The target is an HPt domain-containing protein from Ruegeria.

Target sequence: MTQTPENIQIYERKLQILRQKFIEGLHTRILTLEQYAIEFRTGENNHEVLDAIRRECHKLAGVAASFGFPDIGSRASEIDTAITSGTMTRDGVSESLEDLMNEMEDLLDNAQTNS

Starting minibinder: MISEEEVREIAEALRELSPELGEAFEEAYEALKSSDGIERLKEREREAAEMSEGEGKAAMFVLRALALLVYGGLPPEEVFEEIREFVEELKEAQ

Backbone model:
Amino acid sequence: MTQTPENIQIYERKLQILRQKFIEGLHTRILTLEQYAIEFRTGENNHEVLDAIRRECHKLAGVAASFGFPDIGSRASEIDTAITSGTMTRDGVSESLEDLMNEMEDLLDNAQTNS
Amino acid sequence: MISEEEVREIAEALRELSPELGEAFEEAYEALKSSDGIERLKEREREAAEMSEGEGKAAMFVLRALALLVYGGLPPEEVFEEIREFVEELKEAQ
């Protein structure tokens, strides 16, 4: 691969496009987490729902920092760890998940105003 | 569902641009299919950060596109199109 200023500018622009694609994908992740949060609060078969929440948070924790959103990544990691360690109450999981979803929604709102 | 045929076609297109980039794409794709795929992604991102600026950014594009393809919550077709456009633009810049 060449190191020309033109090629580097292409790389940078394409990386920003991927960042915007990540932001656009957050809508789907919010809907998924919202559905799991509802299922978790109803109390039915919480083991599987809790693991689904953990898996989504794990994936989000792994990639959000790479796309320039470390706060979302850190919150997702906290939820993943708390579920794995069993250190969070049911109300604590629900509150942390609500906070995460609100942060993701704020990011989407800001992306529309900061284009 | 990710089409394995399209993955192979993308890898070949990347290889025509740079054999090393095509290989990096294939290796990262297989790594991301493992149970520790996110951890292996981060390891490869650290390696990309140690490369020269151009090599590192090209590798980072491949890694982040793969992360979106595998974990991203978007239709795979959107990600494949971005990779094809990446290849096309770099060929035209020659």

All structures and binding outcomes here are computed predictions, not measurements.

The first candidate makes two mutations in the binder, E45R and L90V. Glu45 hydrogen-bonds to the target's Ser66, while Leu90 rests against its Asn7, Ile10 and Tyr11. The predicted effect on affinity is beneficial, and both mutations carry forward. Arg45 lies against Ser66 and bonds to the backbone of target Ala65, while the smaller Val90 keeps only Tyr11. Arginine's long reach to the backbone may help, though either mutation could be responsible.

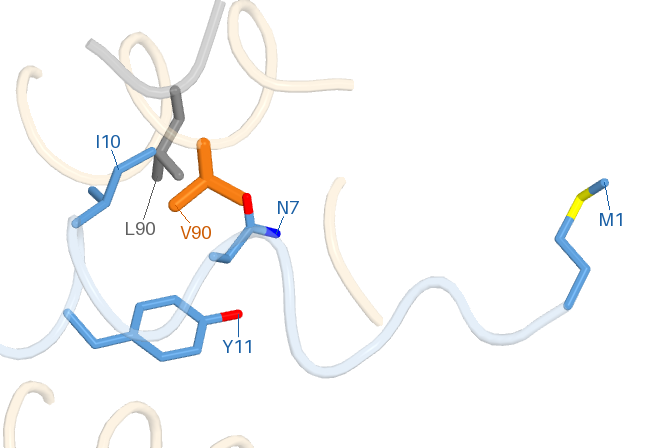
L90V beside target Asn7, Ile10 and Tyr11, with the old side chain gray, the new one orange and target residues blue. Dashes in these pictures mark polar contacts in a single prediction; the description keeps to bonds found in a majority of the models.

Next come A58G and R64I, both in binder helix 4. Ala58 touches target Tyr11, and Arg64 bonds to the backbone of target Ser66 while leaning on Phe67. From what the model says, the pair likely diminishes binding sharply. Gly58 hardly reaches Tyr11, and Ile64 picks up target Leu18 but loses the hydrogen bond. That loss could be costly, as could glycine's tendency to loosen a helix.

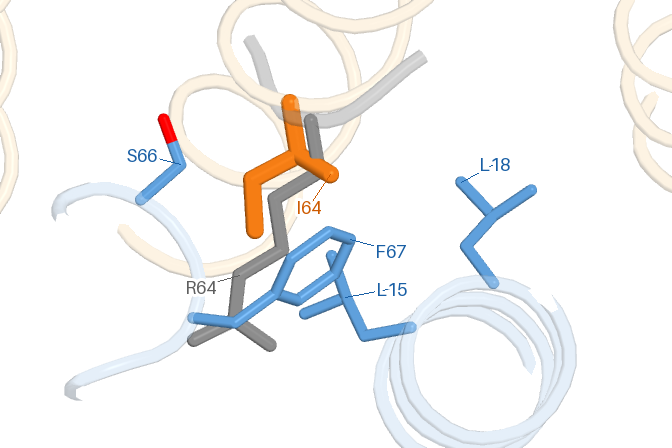
R64I with target Leu15, Leu18, Ser66 and Phe67.

A58G appears again, now with A67P. Binder Ala58 sits on target Tyr11, and Ala67 just grazes the target's Gly62, Val63 and Ser66. This variant is predicted to be strongly affinity-lowering. The model cannot place the binder reliably, so there are no new contacts to read. Proline and glycine together plausibly disrupt helix 4.

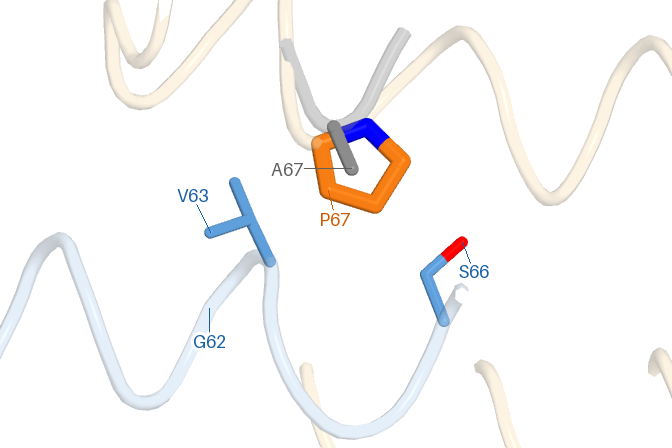
A67P near target Gly62, Val63 and Ser66.

R64L and L68M change two binder residues that share target Phe67. Arg64 also bonds to the target's Ser66 backbone, and Leu68 touches its Leu18. Introducing them is expected to lower binding substantially. Met68 trades Leu18 for target Phe22, and binder Glu89 loses its salt bridge to target Lys14. Leu64 stays in contact but gives up the hydrogen bond, a possible cause shared with isoleucine.

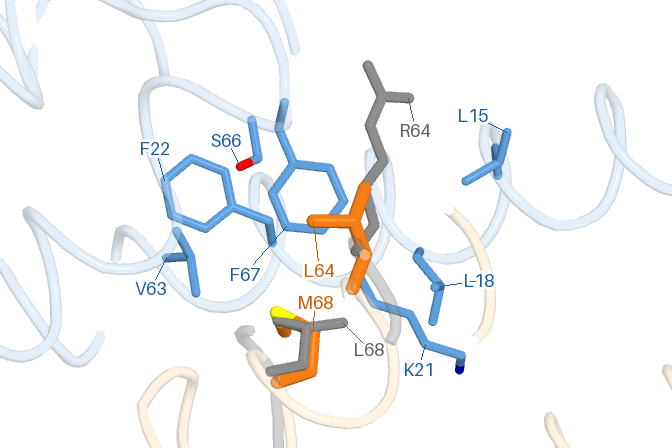
R64L and L68M among target Leu18, Phe22, Ser66 and Phe67.

Another candidate combines R64Q with Y71W, replacing that same backbone-bonding arginine and a tyrosine lying on target Lys59 and Gly62. So here's the deal: it is predicted to bind better, and becomes the best design so far. Gln64 keeps the bond to target Ser66, while Trp71 adds contact with target Val63 and a backbone hydrogen bond to target Arg29. The amide probably preserves arginine's role while the larger ring covers more surface.

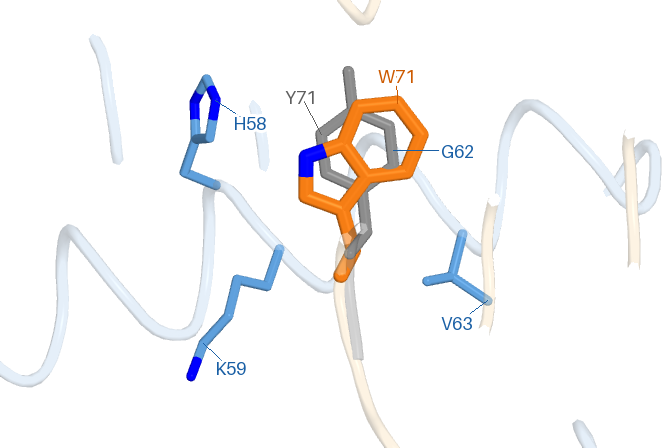
Y71W against target His58, Lys59, Gly62 and Val63.

E55S and F86W follow. Binder Glu55 touches target Met1, and Phe86 sits against the target's Tyr11 and Lys14. The computed effect on affinity is detrimental. Ser55 scarcely reaches Met1, Trp86 finds no new partners, and binder Glu82 slips off target Leu18. The bigger ring may disturb nearby packing for no return.

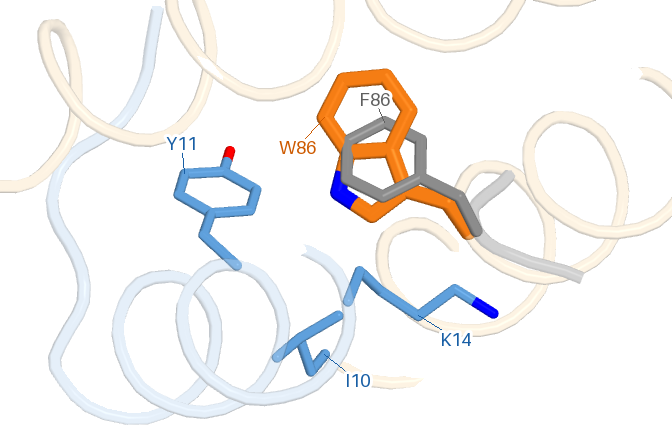
F86W beside target Ile10, Tyr11 and Lys14.

R45F and K57Y exchange positive charges for aromatic rings. Binder Arg45 bonds to the backbone of target Ala65 and Ser66, while Lys57 lies along the target's Ile8, Tyr11 and Leu15 and forms a salt bridge with its Glu12. The model suggests that binding likely falls a long way. Tyr57 keeps its neighbors, with a hydrogen bond replacing the salt bridge. Phe45 still touches Ser66 but cannot bond to the backbone, which may be the greater cost.

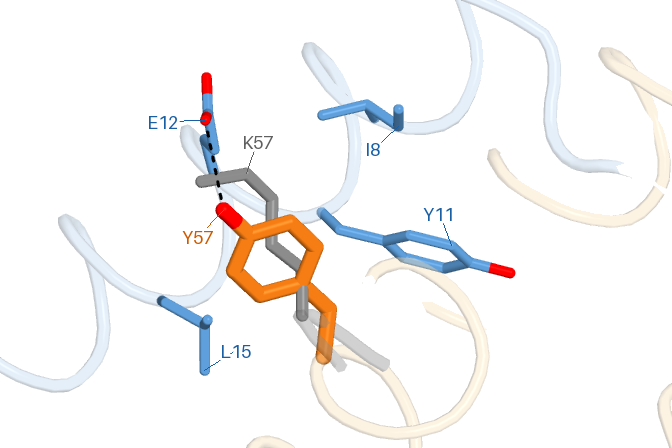
K57Y with target Ile8, Tyr11, Glu12 and Leu15.

The next pair is K57R and A93V. Binder Lys57 pairs with target Glu12, and Ala93 only brushes target Asn7 and Ile10. The prediction marks this variant as strongly affinity-lowering. Val93 settles on Ile10 and Arg57 keeps the salt bridge, but the arginine leaves target Ile8 and Leu15, and binder Ser52 loses its bond to target Gln3. Keeping the charge pair is apparently not enough.

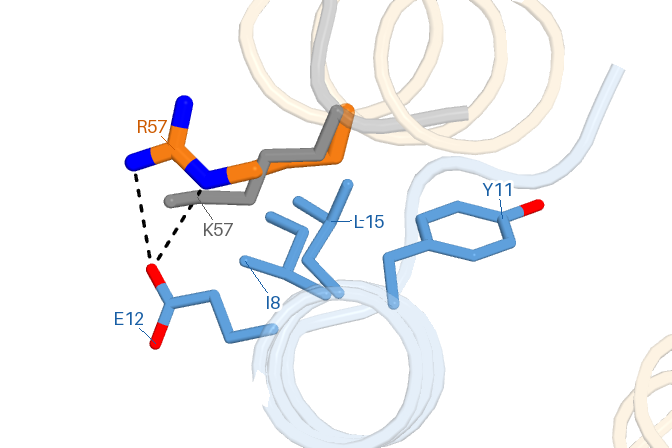
K57R with target Ile8, Tyr11, Glu12 and Leu15.

E55Q and Q64Y alter the glutamate on target Met1 and the glutamine bonded to the target's Ser66 backbone. Introducing them is predicted to weaken binding considerably. Gln55 leaves Met1, and Tyr64 gains target Leu15 and Leu18 but drops the hydrogen bond. Extra hydrophobic contact again seems a poor substitute for that bond.

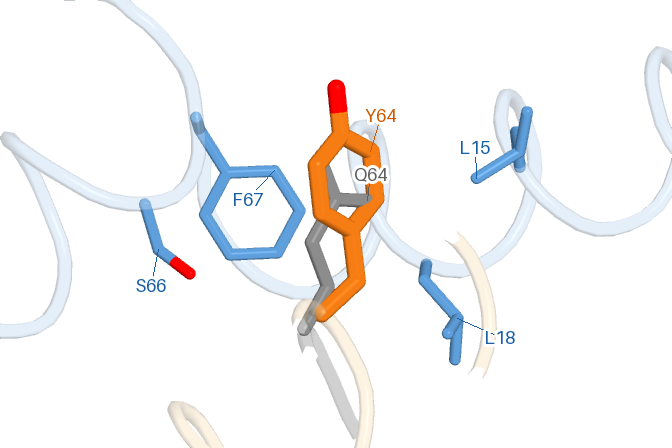
Q64Y among target Leu15, Leu18, Ser66 and Phe67.

With E55F and A65S, the binder changes Glu55, on target Met1, and Ala65, at the fringe of target Leu18. Here's the deal with this variant: modelled binding is about the same, and the best design so far stands. Phe55 only skims target Thr2 and Gln3, and Ser65 stays marginal. Binder Lys42 gains target Ala65, but neither mutated position appears to contribute much.

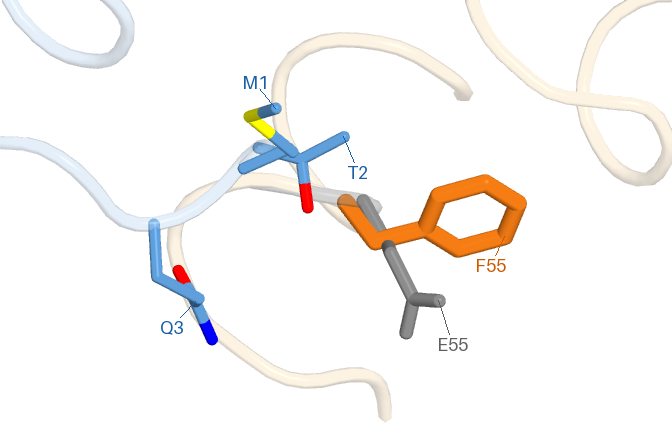
E55F near target Met1, Thr2 and Gln3.

R45Y and Q64M replace both binder side chains that bond to the target backbone around Ser66. The expected effect on affinity is severely detrimental. Tyr45 rests on Ser66, and Met64 on target Leu15, Leu18 and Phe67, but neither makes a hydrogen bond. Binder Leu41 also comes away from target Ala65 and Ser66, suggesting that the polar bonds help hold this patch together.

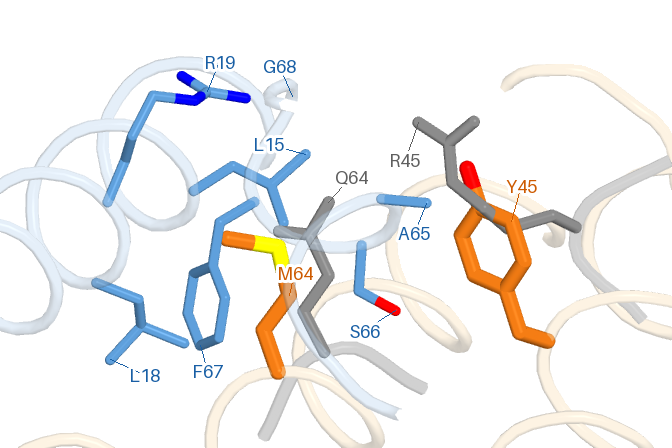
Q64M and R45Y around target Leu15, Leu18, Ala65, Ser66 and Phe67.

K57Y is now paired with M60V. Binder Lys57 and Met60 both touch target Leu15, and the lysine has its salt bridge to target Glu12. According to the model, this likely diminishes binding greatly. Tyr57 hydrogen-bonds to Glu12 and Val60 still reaches Leu15, while binder Gln64 and Glu82 lose some packing. The ring may fit poorly, or valine may suit the helix less well than methionine.

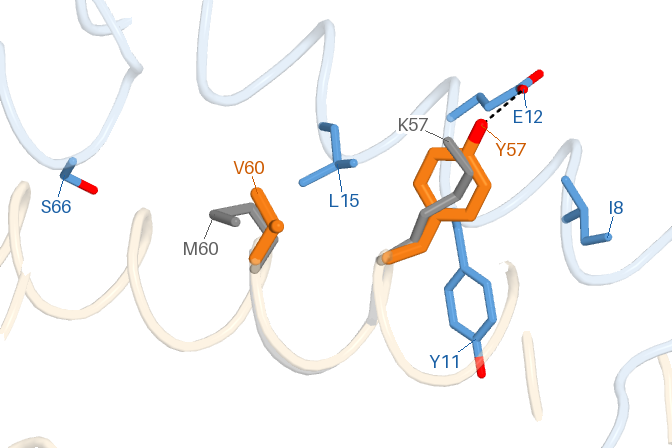
K57Y and M60V with target Tyr11, Glu12, Leu15 and Ser66.

Then come A49L and K57E. Binder Ala49 has no consistent contact with the target, while Lys57 meets the target's Ile8, Tyr11, Glu12 and Leu15. This variant is computed to be affinity-enhancing, and both mutations are kept. Leu49 also lacks a steady partner, and Glu57 holds Tyr11 and Leu15 despite sitting near the negative Glu12. Binder Lys42 and Leu68 gain target Ala65 and Leu18 respectively, while the bonds to target Gln3 disappear. These contacts don't readily explain the gain.

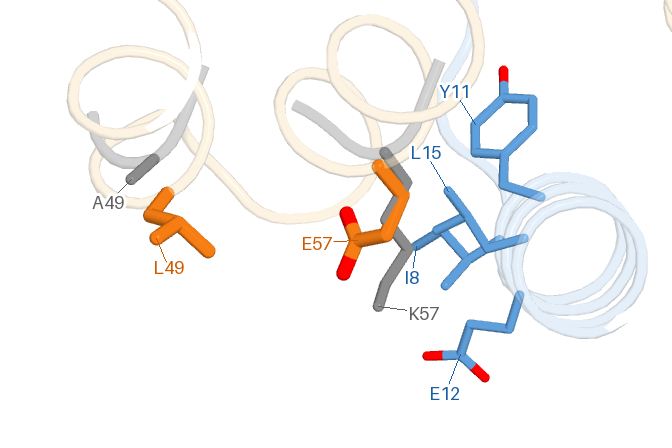
K57E and A49L, shown with target Ile8, Tyr11, Glu12 and Leu15.

In binder helix 5, the next candidate carries E89M and V90Y. Glu89 touches target Ile10 and forms salt bridges with Arg13 and Lys14, while Val90 sits on target Tyr11. Introducing the pair is expected to lower binding steeply. Met89 lies against Ile10 and Lys14, and Tyr90 stays on Tyr11. The vanished salt bridges are the likeliest cause, though tyrosine's bulk could contribute.

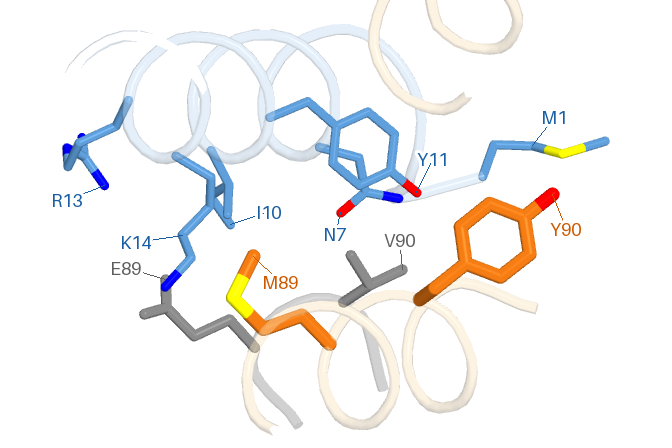
E89M and V90Y beside target Ile10, Tyr11, Arg13 and Lys14.

S18F and F61L change a binder loop serine that grazes target Met1 and a helix 4 ring resting on target Lys14 and Leu18. The deal here is that predicted binding is far worse. Yet Phe18 reaches target Tyr11, and Leu61 keeps the old partners and adds target Leu15. The contacts offer no clear explanation, although a flat ring may fit position 61 better.

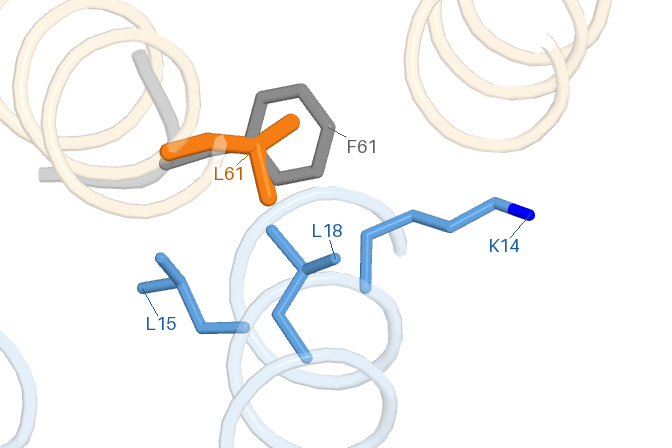
F61L against target Lys14, Leu15 and Leu18.

Next are R45V and E82N. Binder Arg45 bonds to the target's Ser66 backbone, and Glu82 pairs with target Lys14 while lying along Ile17, Leu18 and Lys21. The modelled effect on affinity is heavily detrimental. Val45 and Asn82 make only glancing contact, probably because both are too short and lack the chemistry for the old interactions.

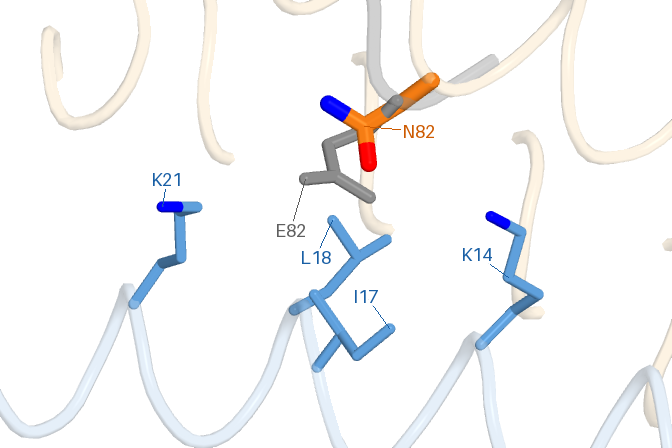
E82N near target Lys14, Ile17, Leu18 and Lys21.

F61A and E89W replace the ring on target Lys14 and Leu18 and the glutamate bridging target Arg13 and Lys14. Going by the model, they likely diminish binding drastically. No dependable arrangement of the complex emerges. Hollowing out a hydrophobic contact while removing salt bridges may be more than the interface can absorb.

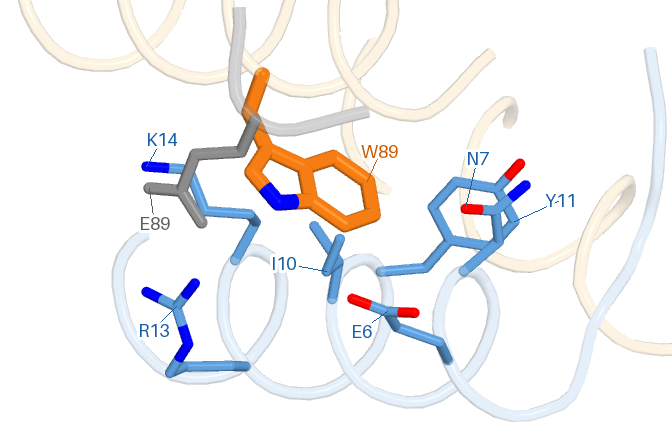
E89W laid onto the earlier design's pose, with target Ile10, Tyr11, Arg13 and Lys14.

The best design overall carries E45R, A49L, K57E, R64Q, Y71W and L90V. It is predicted to bind far better than the start, with a confidently modelled interface.

Final sequence: MISEEEVREIAEALRELSPELGEAFEEAYEALKSSDGIERLKERRREALEMSEGEGEAAMFVLQALALLVWGGLPPEEVFEEIREFVEEVKEAQ

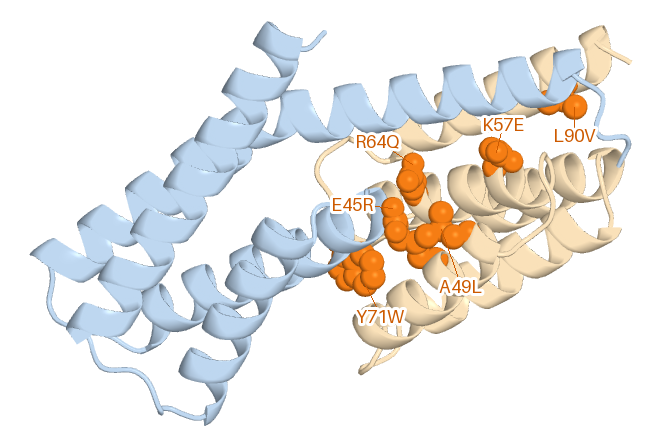
The whole final complex, with the target pale blue, the binder pale orange and side chains that differ from the start as orange spheres.

Because the mutations came in pairs, lessons about single positions are inferences. The predictions most consistently favor long hydrogen-bond donors aimed at the target's Ser66 backbone, here binder Arg45 and Gln64. They also favor hydrophobic cover: binder Trp71 over target Gly62 and Val63, Leu68 on target Leu18 and Phe67, and Phe61 on target Lys14 and Leu18. Around target Tyr11, they prefer binder Phe86 with compact Ala58 and Val90. The target's positive Arg13, Lys14 and Lys21 are met by binder glutamates, notably at 82 and 89, whereas position 57 appears not to need a positive charge opposite target Glu12.

In the binder, the predictions argue against hydrophobic or aromatic replacements at 45 and 64, tyrosine or arginine at 57, smaller side chains at 61, neutral ones at 82 and 89, and glycine or proline substitutions within helix 4.